Scientist: Our target, a bacterial four-helix bundle protein, presents leucines and a tyrosine among charged side chains. How can a nanobody cover that greasy patch while satisfying its polar rim?

The target: MVKDFDELEVYKMAGELTRLVYSLTEEFPEKEKFNIVSQLRRAVASIGANIAEGYGRFHYKENVQFCRQARGSLAEVKHFLILSKELKYVPESKYLDFLEKYENLKIRLNNYIKSIGKRNI

The starting nanobody: QVQLQESGGGLVQAGGSLRLSCAASGSIVSDSRNGWYRQAPGKEREFVAAILSSGSIFYADSVKGRFTISRDNAKNTVYLQMNSLKPEDTAVYYCAVKDLRGGEKVYWGQGTQVTVSS

Modelled complex:
Amino acid sequence: MVKDFDELEVYKMAGELTRLVYSLTEEFPEKEKFNIVSQLRRAVASIGANIAEGYGRFHYKENVQFCRQARGSLAEVKHFLILSKELKYVPESKYLDFLEKYENLKIRLNNYIKSIGKRNI
Amino acid sequence: QVQLQESGGGLVQAGGSLRLSCAASGSIVSDSRNGWYRQAPGKEREFVAAILSSGSIFYADSVKGRFTISRDNAKNTVYLQMNSLKPEDTAVYYCAVKDLRGGEKVYWGQGTQVTVSS
Repeated sequence: MVKDFDELEVYKMAGELTRLVYSLTEEFPEKEKFNIVSQLRRAVASIGANIAEGYGRFHYKENVQFCRQARGSLAEVKHFLILSKELKYVPESKYLDFLEKYENLKIRLNNYIKSIGKRNI
Repeated sequence: QVQLQESGGGLVQAGGSLRLSCAASGSIVSDSRNGWYRQAPGKEREFVAAILSSGSIFYADSVKGRFTISRDNAKNTVYLQMNSLKPEDTAVYYCAVKDLRGGEKVYWGQGTQVTVSS
């Protein structure tokens, strides 16, 4: 039985992705500190935050809406990682590590959203 | 424990094709990444292609459109179809399996030589 949001597998996976993105952006040029780094870190941290906030809502419809916001932030993270790879800030091997965690989180988040929706039908 | 054996390497003329195979002697785990890497003399090993644990496929920019990775689960075998080969593709090619469940251990094959002559 899940007791709180921090026991959710989707939340733990969001945390793993967040730590990876923070690590990757440590290597970015100083000129990006208040641009790509700031935007990337905000977006990736928002994934877990939205999952947590949705979990705290009593109404399943509200929970789903926050999880959809988390999914939007996940897509935004990928956008900035694509850009970062194109700008040569992230080598292909590191981008592969990101893509692995991104794809797995995307799948888990979609399944989590479906599970909430089924309970409300 | 996974043991990996590459085959299909050899000498080929520029513009030619080769198909590499990577046979696994143990079970390929469901939460794993299957990949191909290559190493030219005096260079670092570099990424070529992977099938992610999600099933998605990713290629290095240098090989996109020329190489195709595939997997036959019934044969426990991963393939790399290499078309339009160039001399810069000359390298030892390694297959790798990354187990994503515990510790993310990586298993490597022994490598197969690919030589592309002009």

Colleague: We have only predictions: every structure and outcome here is computed, not measured. Numbering runs sequentially along each chain, without an antibody scheme.

Scientist: Take valine in place of the binder's Ser56, a CDR2 residue grazing target Glu103. True or false: predicted binding strengthens.

Colleague: True, and this becomes the incumbent, our best so far. Valine rests against Glu103, probably covering its aliphatic stem, while binder Phe58 gains contact with target Lys85.

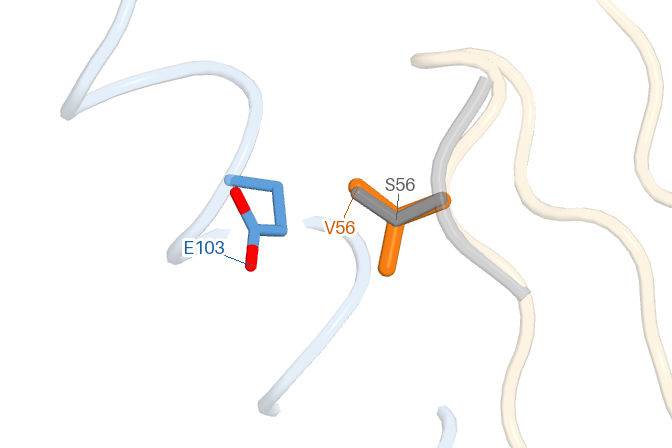
Valine in place of Ser56 beside target Glu103, with the old side chain gray, the new orange and the target's residues blue. In every panel, a dashed line is a polar contact in that particular model; the discussion ignores those that don't recur across predictions.

Scientist: In CDR1, Arg33 touches target Leu96 and forms salt bridges with Asp97 and Glu100. With tyrosine in its place, is the variant predicted to bind less well?

Colleague: Yes, far less well. No reliable pose emerges, perhaps because this design depends on those bridges.

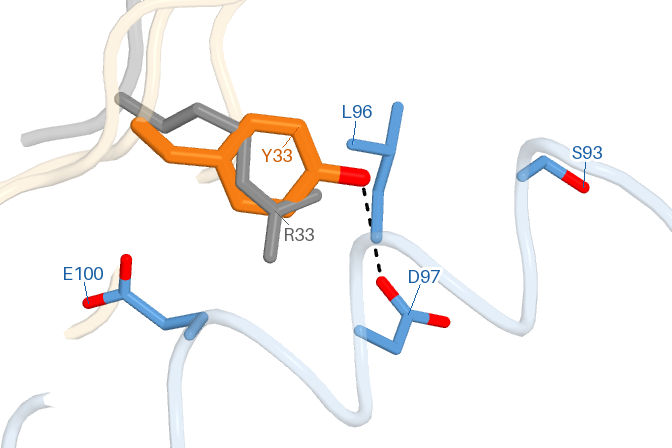
Tyrosine in place of Arg33, near target Leu96, Asp97 and Glu100.

Scientist: Val56 touches target Glu103; Phe58 covers target Lys85, Tyr95, Leu96 and Leu99. Do methionine and isoleucine in their respective places cost us anything?

Colleague: Yes, predicted binding drops. Methionine still reaches Glu103, but isoleucine keeps only Leu99, suggesting the ring's breadth is missed.

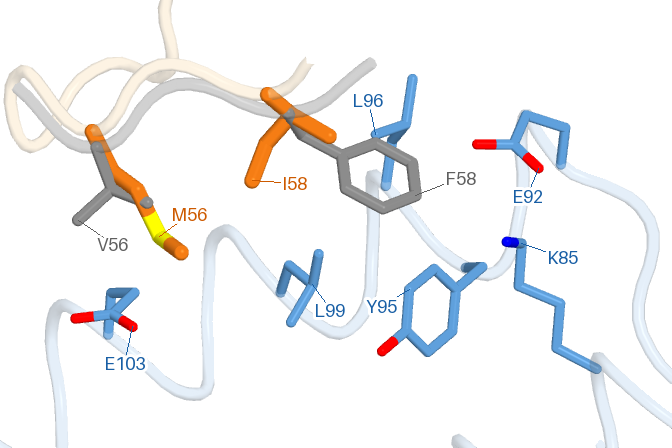
Methionine at 56 and isoleucine at 58, near target Tyr95, Leu99 and Glu103.

Scientist: Consider valine in place of Leu52, arginine in place of Ser53 and leucine in place of Phe58. Leu52 shares the ring's leucine patch; Ser53 hydrogen-bonds to target Glu100 and Asn104. Weaker or stronger?

Colleague: Far weaker in the prediction, with no dependable pose. Reduced packing and lost hydrogen bonds could both contribute.

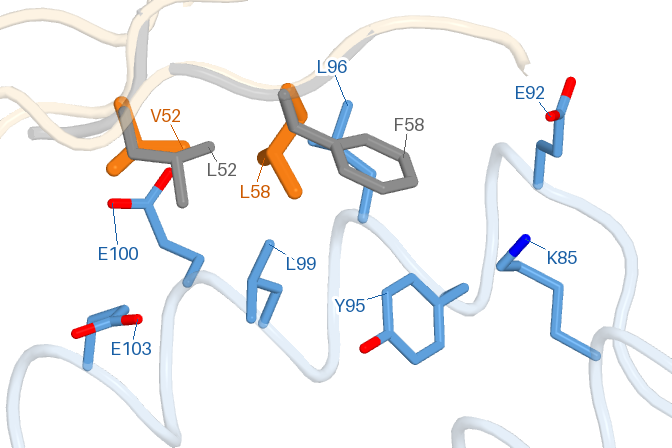
Valine at 52 and leucine at 58, overlaid on the earlier pose near target Leu96 and Leu99.

Scientist: Now tyrosine in place of Phe58 on that patch, with serine in place of Gly103 and glycine in place of Glu104, CDR3 residues currently without steady contacts. True or false: predicted binding improves.

Colleague: True, and all three carry forward. Tyrosine keeps the hydrophobic contacts and hydrogen-bonds to target Lys85 and Glu92, which binder Asp61 releases. The hydroxyl plausibly helps, though its effect isn't isolated.

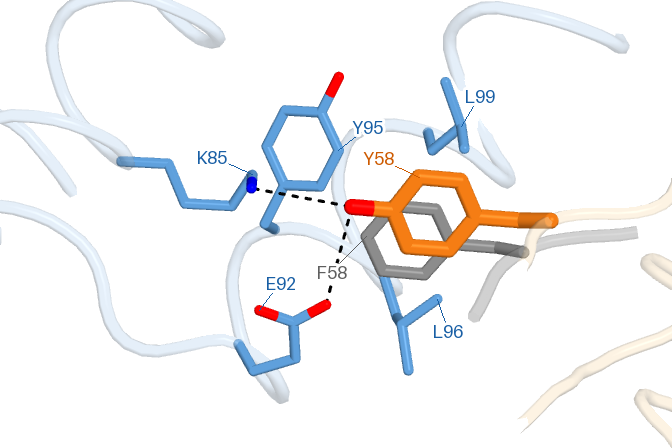
Tyrosine in place of Phe58, near target Lys85, Glu92 and Tyr95.

Scientist: With tryptophan in place of that hydrogen-bonding Tyr58, and asparagine in place of CDR3's Leu100, which lies against target Glu100, is binding expected to be poorer?

Colleague: Yes, much poorer. Tryptophan bonds to target Glu92 but not Lys85, and asparagine only skims the surface. Either loss might matter.

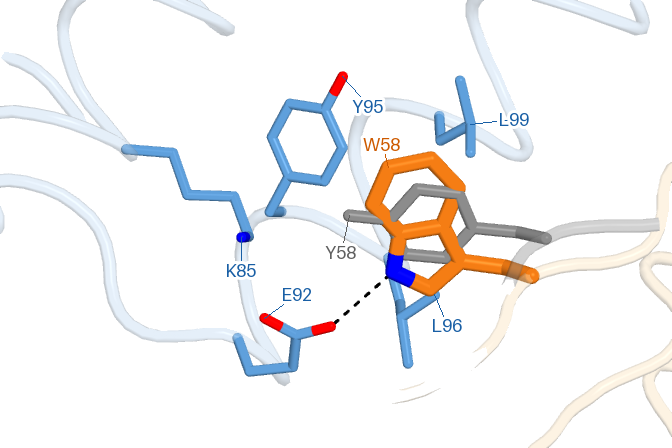
Tryptophan in place of Tyr58, near target Lys85 and Glu92.

Scientist: Take alanine in place of Ser53, glycine in place of Ser54 and arginine in place of Tyr58. Ser54 only brushes the target around Asn104; the others make hydrogen bonds. Any cost?

Colleague: Yes, a large predicted loss, without a credible pose. Removing both Ser53's hydroxyl and the ring may undo CDR2's grip.

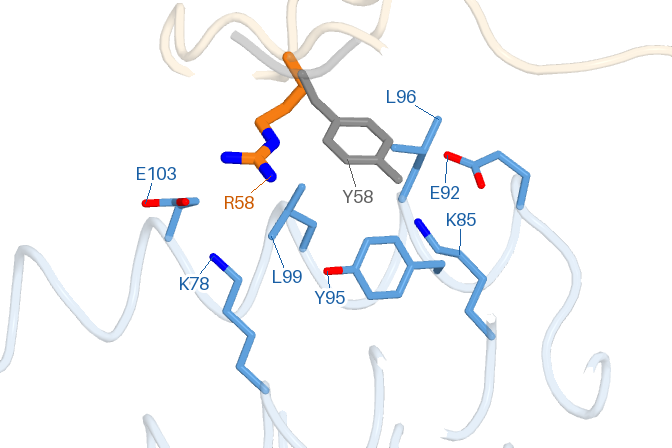
Arginine in place of Tyr58, near target Glu92, Tyr95 and Leu99.

Scientist: What about tyrosine in place of the salt-bridging Arg33, plus threonine in place of Ile57, which has no steady target contact? Weaker or stronger?

Colleague: Stronger, by prediction, giving a new incumbent. Tyr33 lies against target Leu96 and Glu100 and hydrogen-bonds to Asp97. Since this substitution fares badly earlier, it apparently depends on Thr57 or the changes at binder positions 58, 103 and 104. The contacts don't say which.

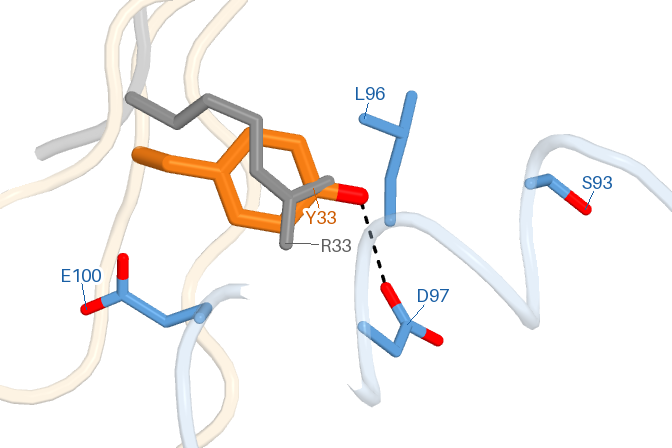
Tyrosine in place of Arg33, beside target Leu96, Asp97 and Glu100.

Scientist: Next, isoleucine in place of that Tyr33, and aspartate in place of Ser32, which grazes target Glu100. True or false: predicted binding strengthens.

Colleague: False; it weakens. Isoleucine retains only Glu100, and aspartate finds no steady partner. The lost ring contacts may be responsible, or extra negative charge near an acidic surface.

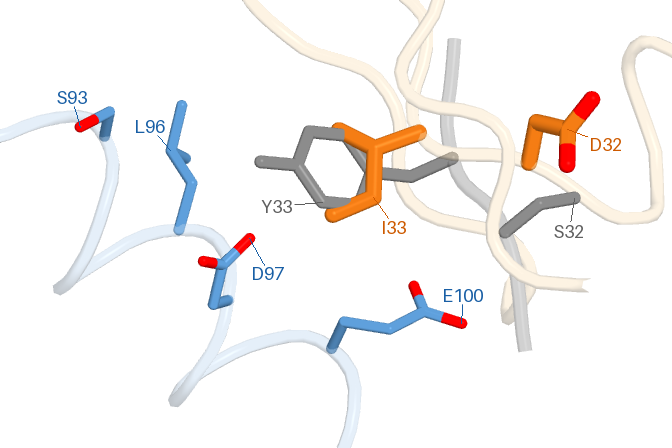
Aspartate at 32 and isoleucine at 33, near target Asp97 and Glu100.

Scientist: With only leucine in place of Tyr58, which spans the patch and its charged edge, does the modelled variant bind less well?

Colleague: Yes, far less well, and it cannot be placed reliably. Hydrophobicity alone seems insufficient without the ring's reach and hydroxyl.

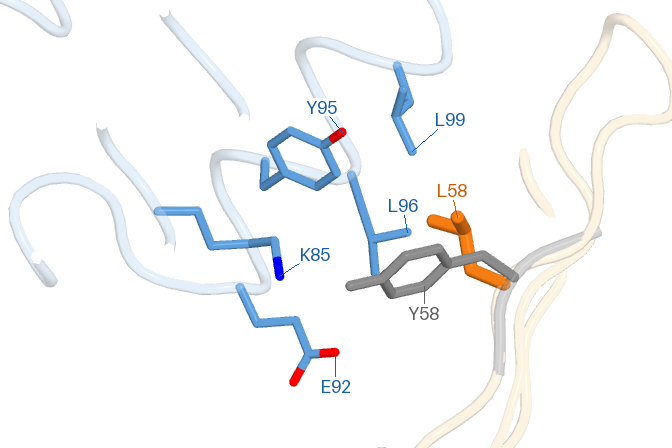
Leucine in place of Tyr58, overlaid on the earlier pose near target Tyr95 and Leu99.

Scientist: Ser32 and Ala50 lightly touch target Glu100 and Leu96, respectively. Does arginine in place of Ser32, with methionine in place of Ala50, cost anything?

Colleague: Yes, computed binding falls sharply, leaving no trustworthy pose. There may be too little room for one or both longer side chains.

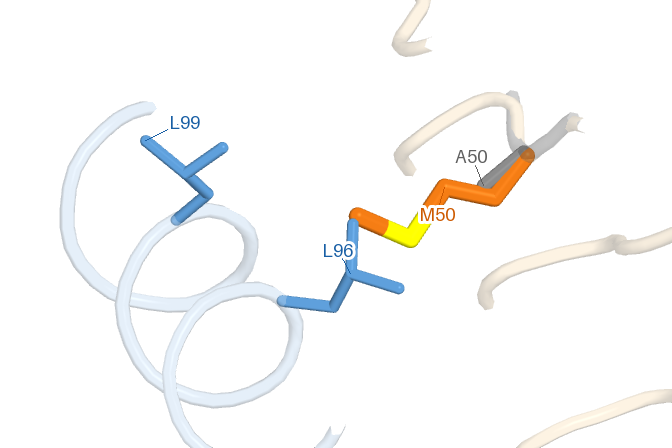
Methionine in place of Ala50, overlaid on the earlier pose near target Leu96 and Leu99.

Scientist: Does glycine in place of the loosely touching Ser54, with tryptophan in place of the patch-covering Tyr58, weaken or strengthen predicted binding?

Colleague: It weakens. Glycine makes no steady contact. Tryptophan covers the patch but again lacks the hydrogen bond to target Lys85, a plausible shared cause in both tryptophan variants.

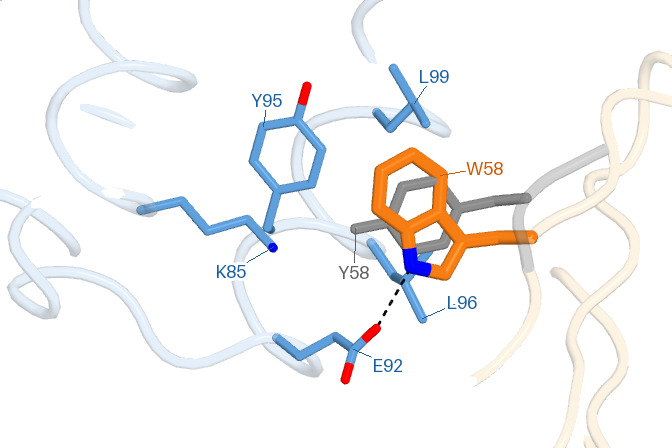
Tryptophan in place of Tyr58, beside target Lys85, Glu92 and Tyr95.

Scientist: Consider lysine in place of Tyr33, phenylalanine in place of Leu52 and arginine in place of Tyr58. All three originals touch the target's leucines. True or false: predicted binding improves.

Colleague: False; it gets far weaker, with no convincing pose. Charged groups probably cover those leucines poorly, and phenylalanine may crowd them.

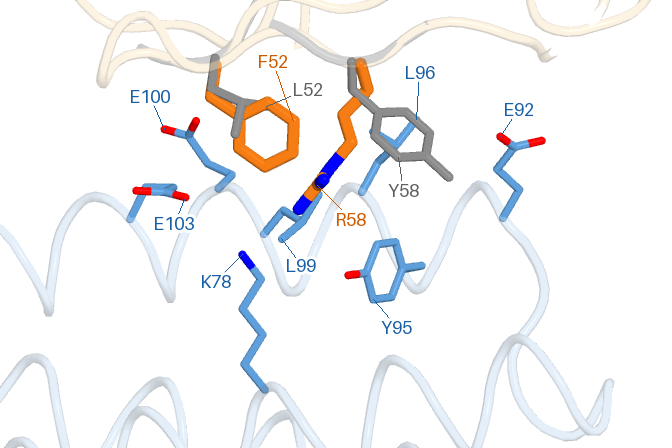
Phenylalanine at 52 and arginine at 58, overlaid on the earlier pose near target Leu96 and Leu99.

Scientist: Now arginine in place of both Tyr33 and Ala50, beside target Leu96, and proline in place of Leu52, against target Leu99 and Glu100. Is predicted binding poorer than the incumbent's?

Colleague: Yes, much poorer, and the pose is uncertain. Earlier incumbents accommodate Arg33, so I suspect bulky charge at 50 or proline distorting CDR2.

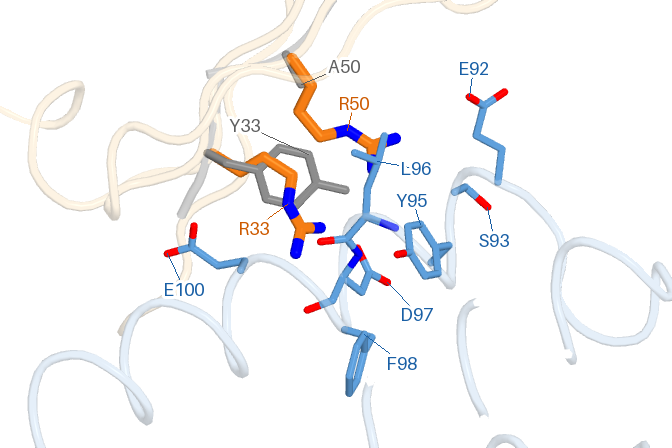
Arginines at 33 and 50, overlaid on the earlier pose near target Leu96 and Asp97.

Scientist: Does alanine in place of Ser53, with arginine in place of Tyr58, cost anything when Ser54 stays? Both originals hydrogen-bond to the rim.

Colleague: Yes, predicted binding drops steeply, again without a settled pose. Glycine at 54 is therefore unnecessary for such a loss, but these two substitutions remain entangled.

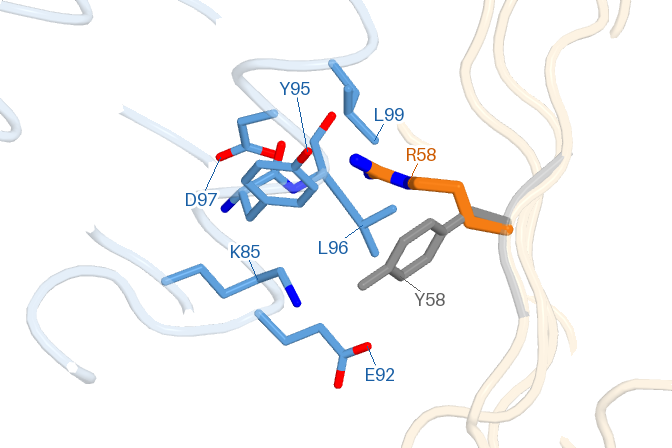
Arginine in place of Tyr58, overlaid on the earlier pose near target Lys85 and Glu92.

Scientist: CDR1's Asp31 sits near target Glu16 and Glu100, all negatively charged. Does leucine in its place weaken or strengthen predicted binding?

Colleague: It weakens. Leucine has no steady partner, and binder Leu100 loses contact with target Lys101. Removing repulsion ought to help, so the contacts explain this poorly; aspartate might support the loop's shape.

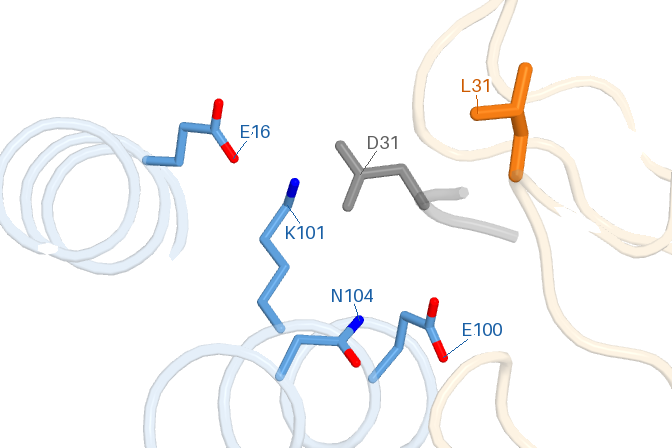
Leucine in place of Asp31, near target Glu16, Glu100 and Lys101.

Scientist: Take lysine in place of Leu52 and histidine in place of Ser53, both now touching target Glu100. True or false: predicted binding strengthens.

Colleague: False; it falls greatly, with no reliable placement. Despite the nearby acids, this spot seems to prefer nonpolar packing beside a small hydrogen-bond donor.

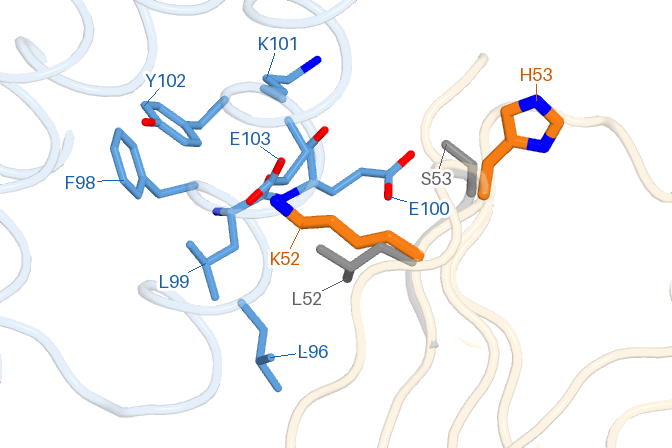
Lysine at 52 and histidine at 53, overlaid on the earlier pose near target Leu99 and Glu100.

Scientist: Which design comes out best overall?

Colleague: The one carrying Tyr33, Val56, Thr57, Tyr58, Ser103 and Gly104. It is predicted to bind far better than the start, with moderate confidence in its interface.

Its sequence: QVQLQESGGGLVQAGGSLRLSCAASGSIVSDSYNGWYRQAPGKEREFVAAILSSGVTYYADSVKGRFTISRDNAKNTVYLQMNSLKPEDTAVYYCAVKDLRGSGKVYWGQGTQVTVSS

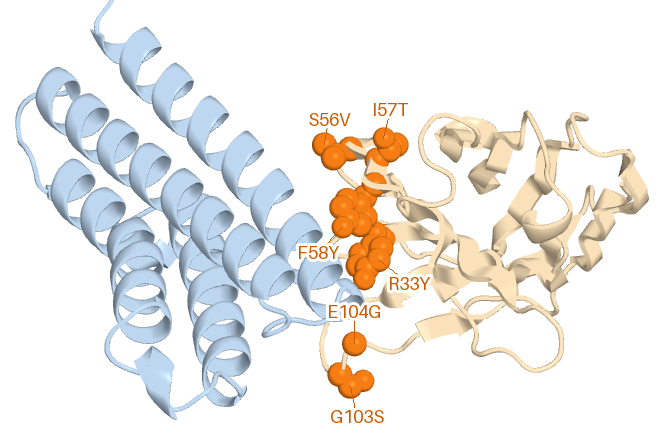
The final complex, target pale blue and binder pale orange, with side chains that differ from the start as orange spheres.

Scientist: So what does this target want?

Colleague: The predictions favor rings that cover its leucines while hydrogen-bonding to the rim: Tyr58 reaching target Lys85 and Glu92, and, in a suitable background, Tyr33 reaching target Asp97. In CDR2 they favor aliphatic Leu52 and Val56, with small, polar Ser53 bonding to target Glu100 and Asn104. The binder's Phe47 and Leu100 add packing, and its Lys98 pairs with target Asp97.

They disfavor aliphatic, charged or larger residues at binder position 58, and leucine at 31. Bulk or positive charge at 50, 52 and 53 also looks best avoided, although that evidence comes entirely from combined substitutions.